Side-chain replacements in an antibody Fv designed against a YjcQ family protein

The target was a YjcQ family protein from Bacillota, possibly a single domain of it: MAKNDYYTVVYYVLSYLYECLKAGQKPKREILDLSTYPEKISDEYLIYIYKNLTNDKYLDGITFVSLPRLGIDKNLEYFKNYEDAVITPKGIEFLQENSLMRKAYDIVKDFKPW

The starting Fv, numbered sequentially along each chain, was: VH: QVQLQESGPGLVKPSETLSLTCTVSGGSVSYGFRDWGWIRQPPGKGLEWIGSIHVFGFTKYNPSLKSRVTISVDTSKNQFSLKMNSMTAADTAVYYCARIDYGRRRRGRRGRASYFDYWGQGTLVTVSS VL: QSALTQPPSVSGAPGQRVAISCTGSSANIGAGNAVHWYQQLPRTAPKLLIYGNNKRPSGVPDRFSGSQSGTSASLVITGLQPEDEADYFCQSWDDSLDADVFGTGTKVTVL

Folding the sequences together gives this model.
């Protein structure tokens, strides 16, 4: 399983949010926007990941933005309000019960950002 | 300050199961970026890693011991435990529990950086008929 | 047959410099796995001395230093003191064994 594998990044994001929740601390934008991630994550991949996390109800509190761009077919897409992100009970269950989370943890633990 | 204390029987008969518990104080086994481990040391000899556990139940075992080792965690008691089946005289050792922490790796760097930052005082387990 | 080999003993007079080698392979230190060092005073549990090749935990004197190069690592004690008489172990992850491994151990004797 690679560092940029979907489930590795999902573990990284959800486990960070869970520790923030338990500690009563707001998450940091630079962790959640993956700008400090050990491998480069494209903007398109970042959006894909957070769209799925939101659609699967694993996290809440962030806002999707889609804006038209002059002369460009594709909208400018991004998420905002990362500091308002919160893991849901469904996300907590996923972290503990999904069969790939053990392998993801084994990778993430060596480069924890917090 | 985090403190770890091993507890369990000091004498085990050959072929029986060792059961040890480590009680953690001044810290929590529930923290998601700490692992908890067992290490042993035969009298007058070196150290051997047995295995580790994460609060979600993710275990990693020394393959040389894996077939007879089980590590578990009990968050309600802030404890983690070791069971080792089929004990022999070669298993006589001081058994330590320890907290595992991880070094931060810079971007693009590979490799593991786990280390044992706090240790219990150890408990001698003698396997004798 | 040990994955991390250390000299059995080294000695020095008070104030001298001693070095302890930890010889590994491409499966452990050479794979980029960090080296950690532990001090074990007589009849006590090991204590973390150096982590991440060269970092000192709070409370460890700066006369202790670690380094890593290639497949090997070294612990250096400068200004040797009588209380430094102990066993010293290196530790790293081994990719081939799929295990944490400890070095064979070195007894430091202060003359």
């Amino acid at each position: 399983m690679a560092k940029n594998d979907y489930y590795t990044v999902v573990y990284y994001v959800l486990s960070y949010l869970y520790e923030c929740l338990k500690a009563g601390q707001k998450p940091k934008r630079e962790i959640l926007d993956l700008s400090t991630y050990p491998e480069k994550i494209s903007d398109e991949y970042l959006i894909y990941i957070y769209k799925n996390l939101t659609n699967d109800k694993y996290l809440d509190g962030i806002t999707f933005v889609s804006l038209p761009r002059l002369g460009i077919d594709k909208n400018l897409e991004y998420f905002k309000n990362y500091e308002d992100a919160v893991i849901t009970p469904k996300g907590i269950e996923f972290l503990q019960e999904n069969s790939l989370m053990r392998k993801a943890y084994d990778i993430v633990k060596d480069f924890k950002p917090w | 300050q985090v403190q770890l204390q091993e507890s369990g029987p000091g004498l085990v008969k050959p072929s029986e199961t060792l059961s040890l518990t480590c009680t953690v104080s001044g810290g929590s086994v529930s923290y998601g970026f700490r692992d908890w481990g067992w290490i042993r040391q035969p009298p007058g000899k070196g150290l051997e890693w047995i295995g580790s556990i994460h609060v979600f139940g993710f275990t990693k075992y020394n393959p040389s011991l894996k077939s007879r080792v089980t590590i578990s965690v009990d968050t309600s008691k802030n404890q983690f435990s070791l069971k080792m089946n089929s004990m022999t005289a070669a298993d006589t050792a001081v058994y330590y529990c320890a907290r595992i922490d991880y070094g931060r790796r810079r971007r693009g760097r590979r490799g593991r950086a786990s280390y044992f930052d706090y240790w219990g005082q150890g408990t001698l387990v003698t396997v004798s008929s | 047959q040990s994955a991390l080999t250390q000299p059995p003993s080294v000695s020095g007079a008070p104030g001298q410099r001693v070095a302890i080698s930890c010889t590994g392979s491409s499966a452990n230190i050479g794979a980029g796995n960090a080296v950690h060092w532990y001090q074990q005073l007589p009849r006590t549990a090991p204590k973390l001395l150096i982590y991440g090749n060269n970092k000192r935990p709070s409370g460890v004197p700066d006369r202790f230093s670690g380094s890593q190069s290639g497949t090997s690592a070294s612990l250096v004690i400068t200004g040797l003191q009588p209380e430094d008489e102990a066993d010293y172990f290196c530790q790293s992850w081994d990719d081939s064994l799929d295990a944490d491994v400890f070095g064979t151990g070195t007894k430091v004797t202060v003359l």

All structures and binding outcomes here were predicted by computation, and none has been measured.

The first design carried VH Y31S. In the starting sequence, which served as the parent, this CDR-H1 tyrosine rested against target E19. With the replacement introduced, the predicted verdict for binding was a large impairment. The complex could not be modelled reliably, so no contacts could be assigned to the serine. Serine keeps a hydroxyl but has neither the reach nor the flat surface of tyrosine, and probably could not stand in for it beside the glutamate.

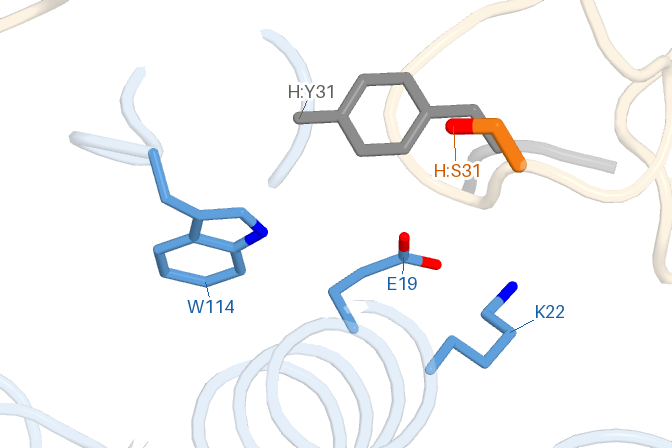
VH Y31S is shown with target E19, K22 and W114, with the old side chain in gray, the new one in orange and target residues in blue. The close-ups each come from a single predicted structure, whose polar contacts are dashed; the text counts only contacts that most of the models share.

The next design combined VH S30G+D101N. The backbone of VH S30 had formed a hydrogen bond with target K22, and VH D101, in CDR-H3, a salt bridge with target K112. This variant showed far poorer predicted binding, with no dependable placement on the target. Glycine can loosen a backbone, and asparagine lacks the charge needed for a salt bridge. Either effect could have been responsible.

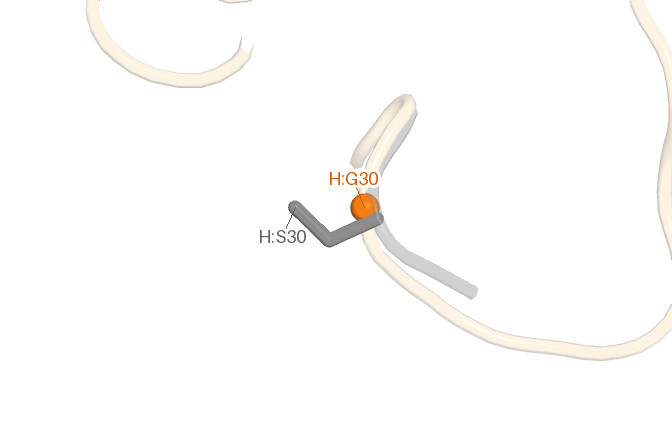
VH S30G is shown with the variant laid onto the parent's pose, with no target residue near enough to draw.

VH Y31F came next, again replacing the tyrosine that lay against target E19. Computed against the parent sequence, the outcome was strongly negative for binding, and the position of the Fv was uncertain. Phenylalanine keeps the ring and serine had kept a hydroxyl, yet neither sufficed. The site seemed to need both together, although no hydrogen bond from that hydroxyl to the target was seen to explain this.

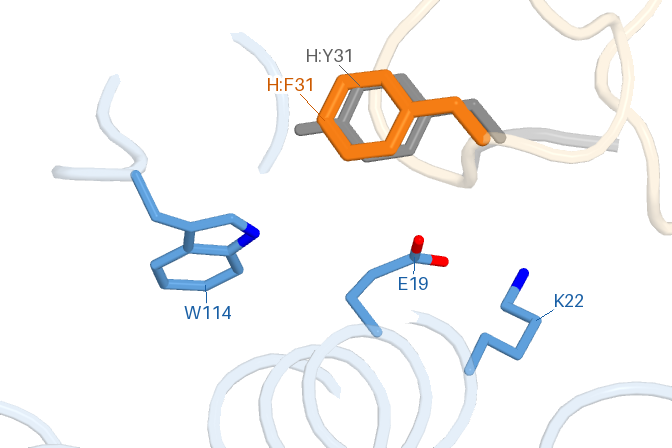
VH Y31F is shown with target E19, K22 and W114.

In VH R34Q+A113Y, the outgoing arginine had sat close to the similarly charged target K112, and the CDR-H3 alanine had only grazed target D110. The predicted direction for binding was upward. VH Q34 made no lasting target contact, while VH Y113 formed a backbone hydrogen bond to target D110. VH Y102 also came against D110, VH G103 paired backbone to backbone with target K112, and VH R105 reached target T36, although VH D35 lost its salt bridge with target K109. Relief of charge repulsion and a better seated CDR-H3 were both plausible reasons, and they could not be separated. This design became the parent sequence.

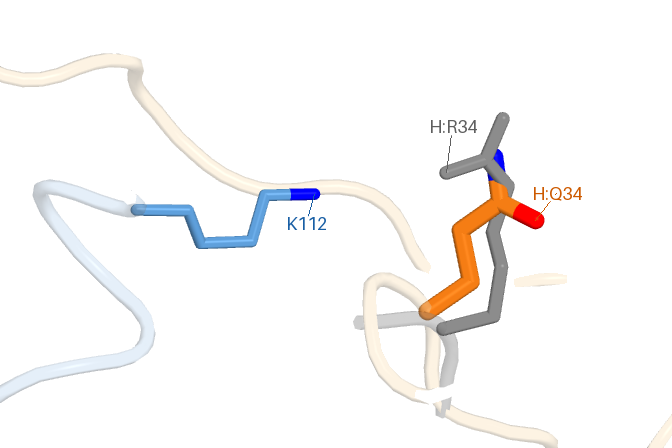
VH R34Q is shown with target K112.

The following design was VH F58Y+Y113A. VH F58, in CDR-H2, had nestled among target Y11, M101, R102 and Y105, and VH Y113 had made the backbone bond to target D110. For this binder, the modelled association was heavily disfavored relative to the parent. VH Y58 gained a hydrogen bond to the backbone of target L95 and stayed against R102 and Y105, but left Y11 and M101. VH A113 kept the bond to D110, yet VH G103 let go of target K112, and VH R105 of target T36 and P38. A shifted ring, a less well supported CDR-H3, or both may have been to blame.

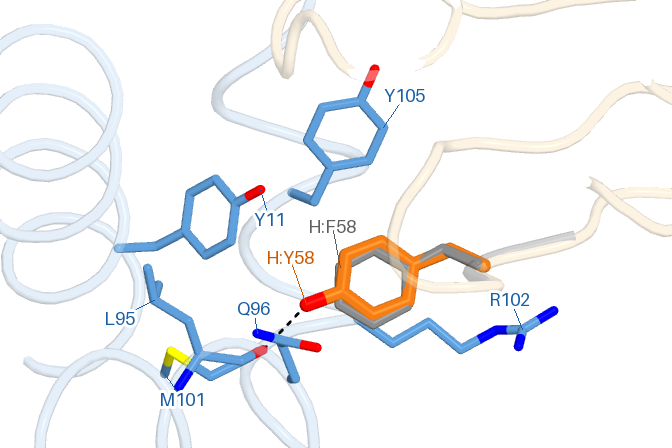
VH F58Y is shown with target Y11, L95, Q96, M101, R102 and Y105.

VH G103V+Y113R replaced the CDR-H3 residues that bonded through their backbones to target K112 and D110, respectively. The variant's predicted grip was looser than the parent's. Both new residues merely brushed D110, so the arginine found no salt bridge there. VH R105 moved from target T36, P38 and the K112 backbone toward D110, and VH R104 bonded to that backbone instead. A branched valine may have restricted a shape that glycine allowed, but losing the tyrosine could equally have rearranged the loop.

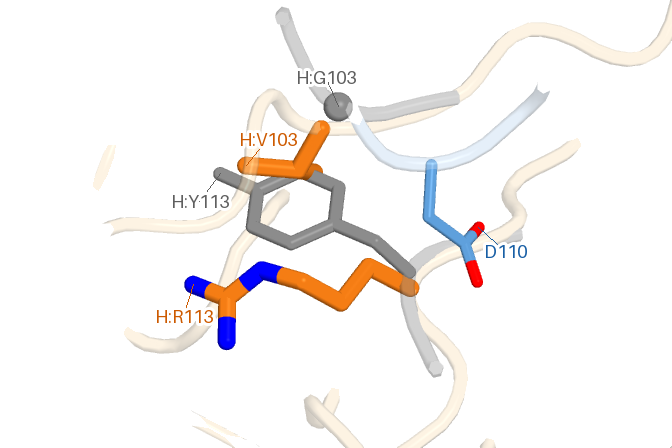
VH G103V+Y113R is shown with target D110.

VH F58Y+R110D paired the replacement of the phenylalanine among target Y11, M101, R102 and Y105 with that of an arginine in slight contact with target K3. With these introduced, the computed verdict was a large impairment. VH Y58 again bonded to the target L95 backbone while leaving Y11 and M101, and VH D110 remained at the fringe of K3. VH G57 lost its backbone bond to target R102, and VH R105 lost its hold on target P38 and K112. The charge reversal earned no salt bridge and may have disturbed the arginine-rich CDR-H3.

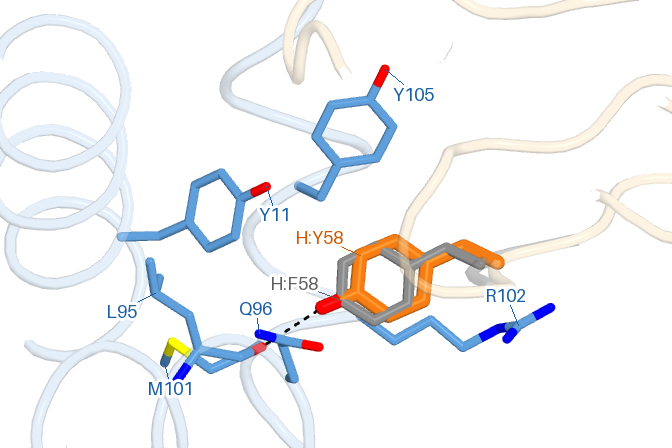
VH F58Y is shown with target Y11, L95, Q96, M101, R102 and Y105.

Next came VH G32L+F58Y. The glycine had offered only a backbone hydrogen bond to target E19, while the phenylalanine occupied the patch around target M101. This variant showed poorer predicted binding. VH L32 kept the backbone bond and spread over target S15, Y18 and E19, and VH Y58 behaved as before. VH D35 and Y102 made polar contacts with target K109, but the links from VH G57 to target R102, VH Y102 to target D110 and VH G103 to target K112 disappeared. The leucine's added surface apparently did not offset these losses.

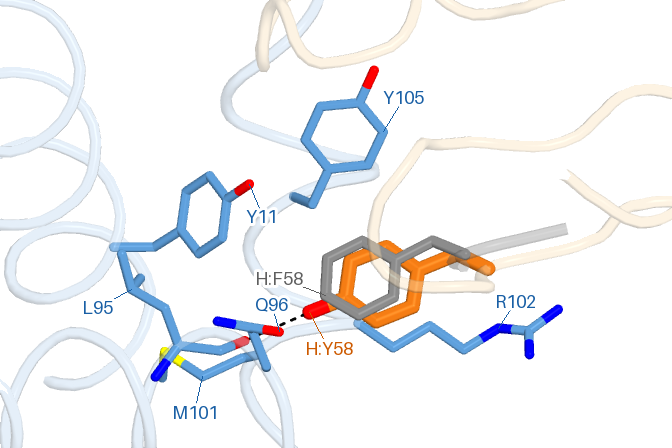
VH F58Y is shown with target Y11, L95, Q96, M101, R102 and Y105.

VH F58Y was then made alone, on the ring that touched target Y11, M101, R102 and Y105. Computed against the parent, the outcome was negative for binding. The tyrosine again traded Y11 and M101 for a bond to the target L95 backbone, and the same VH G57, Y102 and G103 contacts were lost. In this parent, accommodating the hydroxyl seemed to cost more than its bond returned. The steeper falls with VH Y113A or R110D alongside it suggested that each of those had added harm.

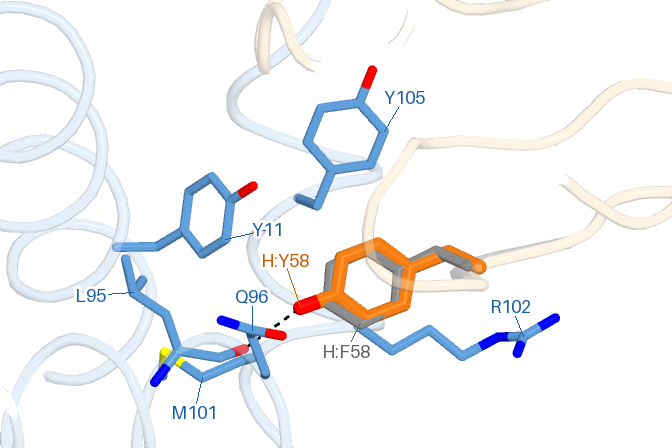
VH F58Y is shown with target Y11, L95, Q96, M101, R102 and Y105.

VH G32L+R110D replaced the glycine bonded to target E19 and the arginine that skimmed target K3. Predicted binding moved downward. VH L32 again covered target S15, Y18 and E19, and this time VH D110 formed a salt bridge with K3. VH K60 also paired with target D106, and VH F33 traded target E19 for V108. However, VH F58 lost target Y11, and VH G103 its bond to target K112. New salt bridges, often worth little on an exposed surface, apparently did not repay these shifts, though neither replacement could be singled out.

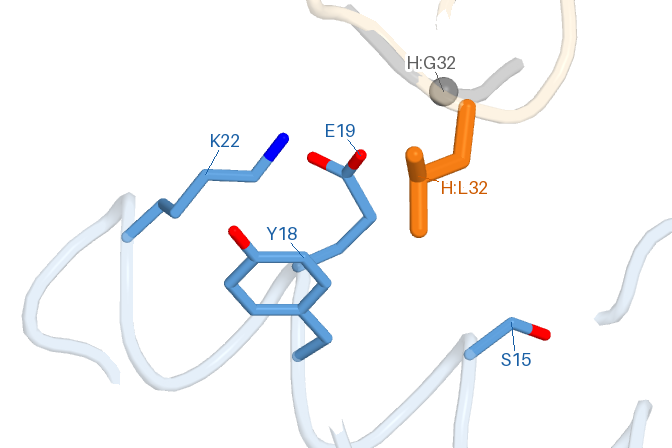
VH G32L is shown with target S15, Y18, E19 and K22.

In VH Q34Y+R104L, the glutamine had had no persistent partner on the target, and the arginine had lain against target W114. For this binder, the predicted association was strongly disfavored relative to the parent, and no trustworthy arrangement emerged. The tyrosine may have crowded CDR-H1, or leucine may have been too short and nonpolar for the target's C-terminal tail. Without contacts to inspect, the cause stayed open.

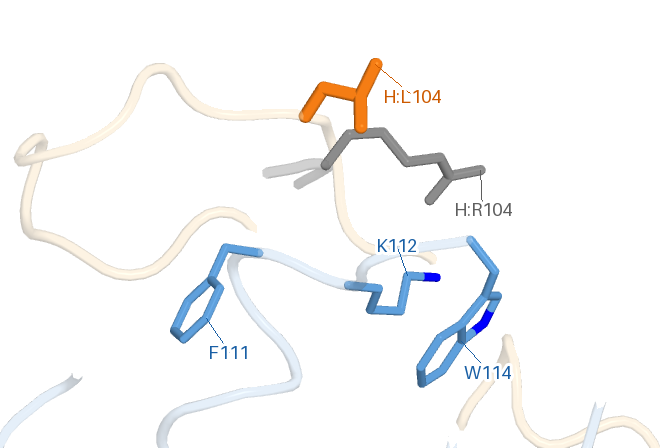
VH R104L is shown with target F111, K112 and W114, with the variant laid onto the parent's pose.

VH D35R replaced an aspartate that both lay against target Y105 and hydrogen-bonded to it. The variant's modelled grip was far looser than before, and its docking was unresolved. Arginine is much longer than aspartate and opposite in charge, so it probably disrupted the fit at Y105 while facing repulsion from the nearby target K109.

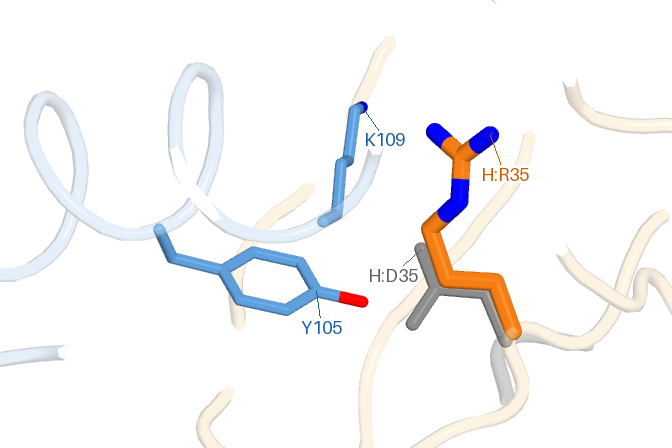
VH D35R is shown with target Y105 and K109, with the variant laid onto the parent's pose.

VH S30E+G103V changed the residues whose backbones bonded to target K22 and K112, respectively. With both introduced, the expected verdict for binding was a large impairment. No reliable complex was obtained, so there was no evidence that the glutamate paired with K22. Both positions had appeared in earlier unfavorable pairs, which hinted that their small residues helped shape the loops, but neither was tested alone.

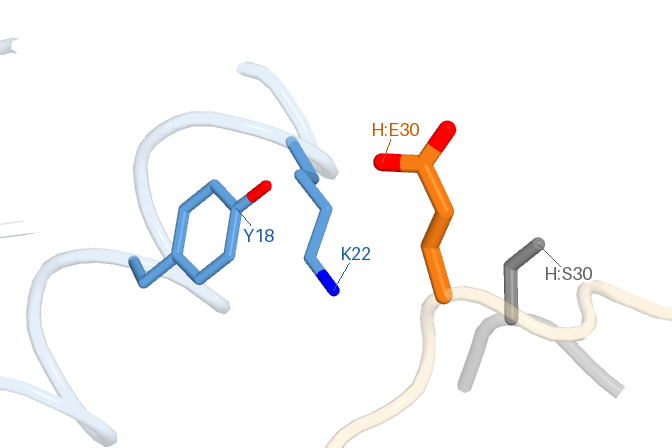
VH S30E is shown with target Y18 and K22.

VH F58Y+S114G replaced the phenylalanine beside target Y11, M101, R102 and Y105, along with a CDR-H3 serine in marginal contact with target D110. This variant showed better predicted binding. VH Y58 bonded to the target L95 backbone and now retained M101 as well as R102 and Y105. VH F33 gained target Y11 and Y105, and VH D35 regained its salt bridge with target K109, while VH D101 and G103 lost their bonds to target K112 and VH Y102 left target D110. Since F58Y alone had been unfavorable in the same parent, S114G made the difference in this pairing. The glycine itself still only skirted D110, so it probably acted indirectly, perhaps by letting the loops settle differently. This design became the parent sequence.

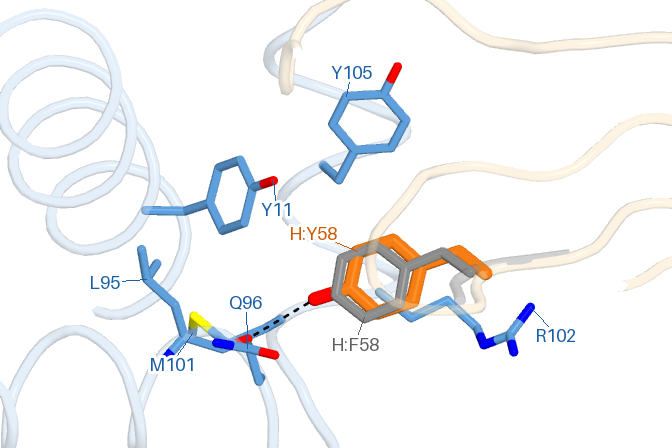
VH F58Y is shown with target Y11, L95, Q96, M101, R102 and Y105.

VH G32L was made on this new parent, replacing the glycine whose backbone bonded to target E19. Computed against that parent, the outcome was positive for binding. The leucine preserved the bond and lay across target S15, Y18 and E19, while VH F56 gave up target Y18 and VH Y58 lost its bond to target L95. Added nonpolar contact with this helix probably supplied the gain. Leucine had made the same contacts in unfavorable pairs, so its benefit was evidently outweighed there or depended on the surrounding sequence. The replacement was kept.

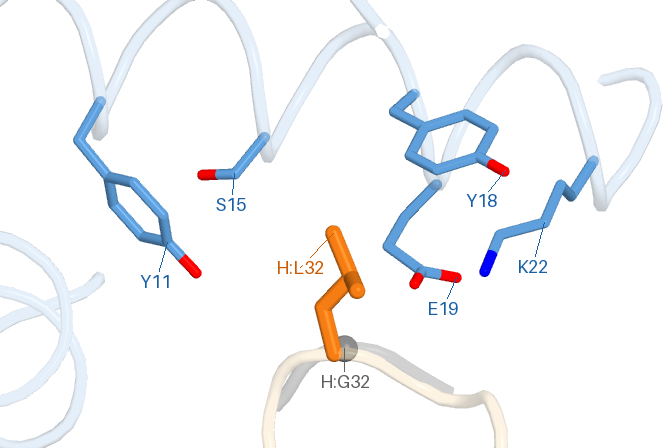
VH G32L is shown with target Y11, S15, Y18, E19 and K22.

That design was the best overall, with a confidently modelled interface and far better predicted binding than the start. It carried VH G32L+R34Q+F58Y+A113Y+S114G, with VL unchanged: VH: QVQLQESGPGLVKPSETLSLTCTVSGGSVSYLFQDWGWIRQPPGKGLEWIGSIHVFGYTKYNPSLKSRVTISVDTSKNQFSLKMNSMTAADTAVYYCARIDYGRRRRGRRGRYGYFDYWGQGTLVTVSS VL: QSALTQPPSVSGAPGQRVAISCTGSSANIGAGNAVHWYQQLPRTAPKLLIYGNNKRPSGVPDRFSGSQSGTSASLVITGLQPEDEADYFCQSWDDSLDADVFGTGTKVTVL

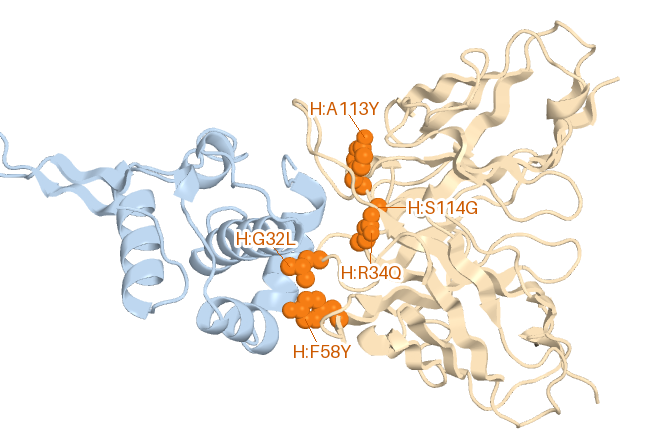
The whole final complex is shown with the target in pale blue, the binder in pale orange and the side chains that differ from the start as orange spheres.

The predictions favored an interface carried by the VH loops. Along the target helix from Y11 to K22, they favored tyrosine at VH 31, leucine at VH 32 and the untested VH F33, with the VH S30 backbone holding target K22. Around target L95, Q96, M101, R102 and Y105, the design relied on the rings of VH H54, F56 and Y58, with tyrosine at VH 58 favored only alongside glycine at VH 114. A short acidic side chain at VH 35 suited target Y105 and K109, while VH K60 and R112 complemented target D106. From target D110 to W114, the favored CDR-H3 relied largely on backbone hydrogen bonds, retaining VH G103, R104 and Y113.

The predictions argued most clearly against serine or phenylalanine at VH 31 and arginine at VH 35. On the weaker evidence of paired replacements, they favored neutral glutamine over arginine at VH 34, and discouraged changing VH S30 or R104, adding bulk at VH 103, placing aspartate at VH 110 or removing the tyrosine at VH 113.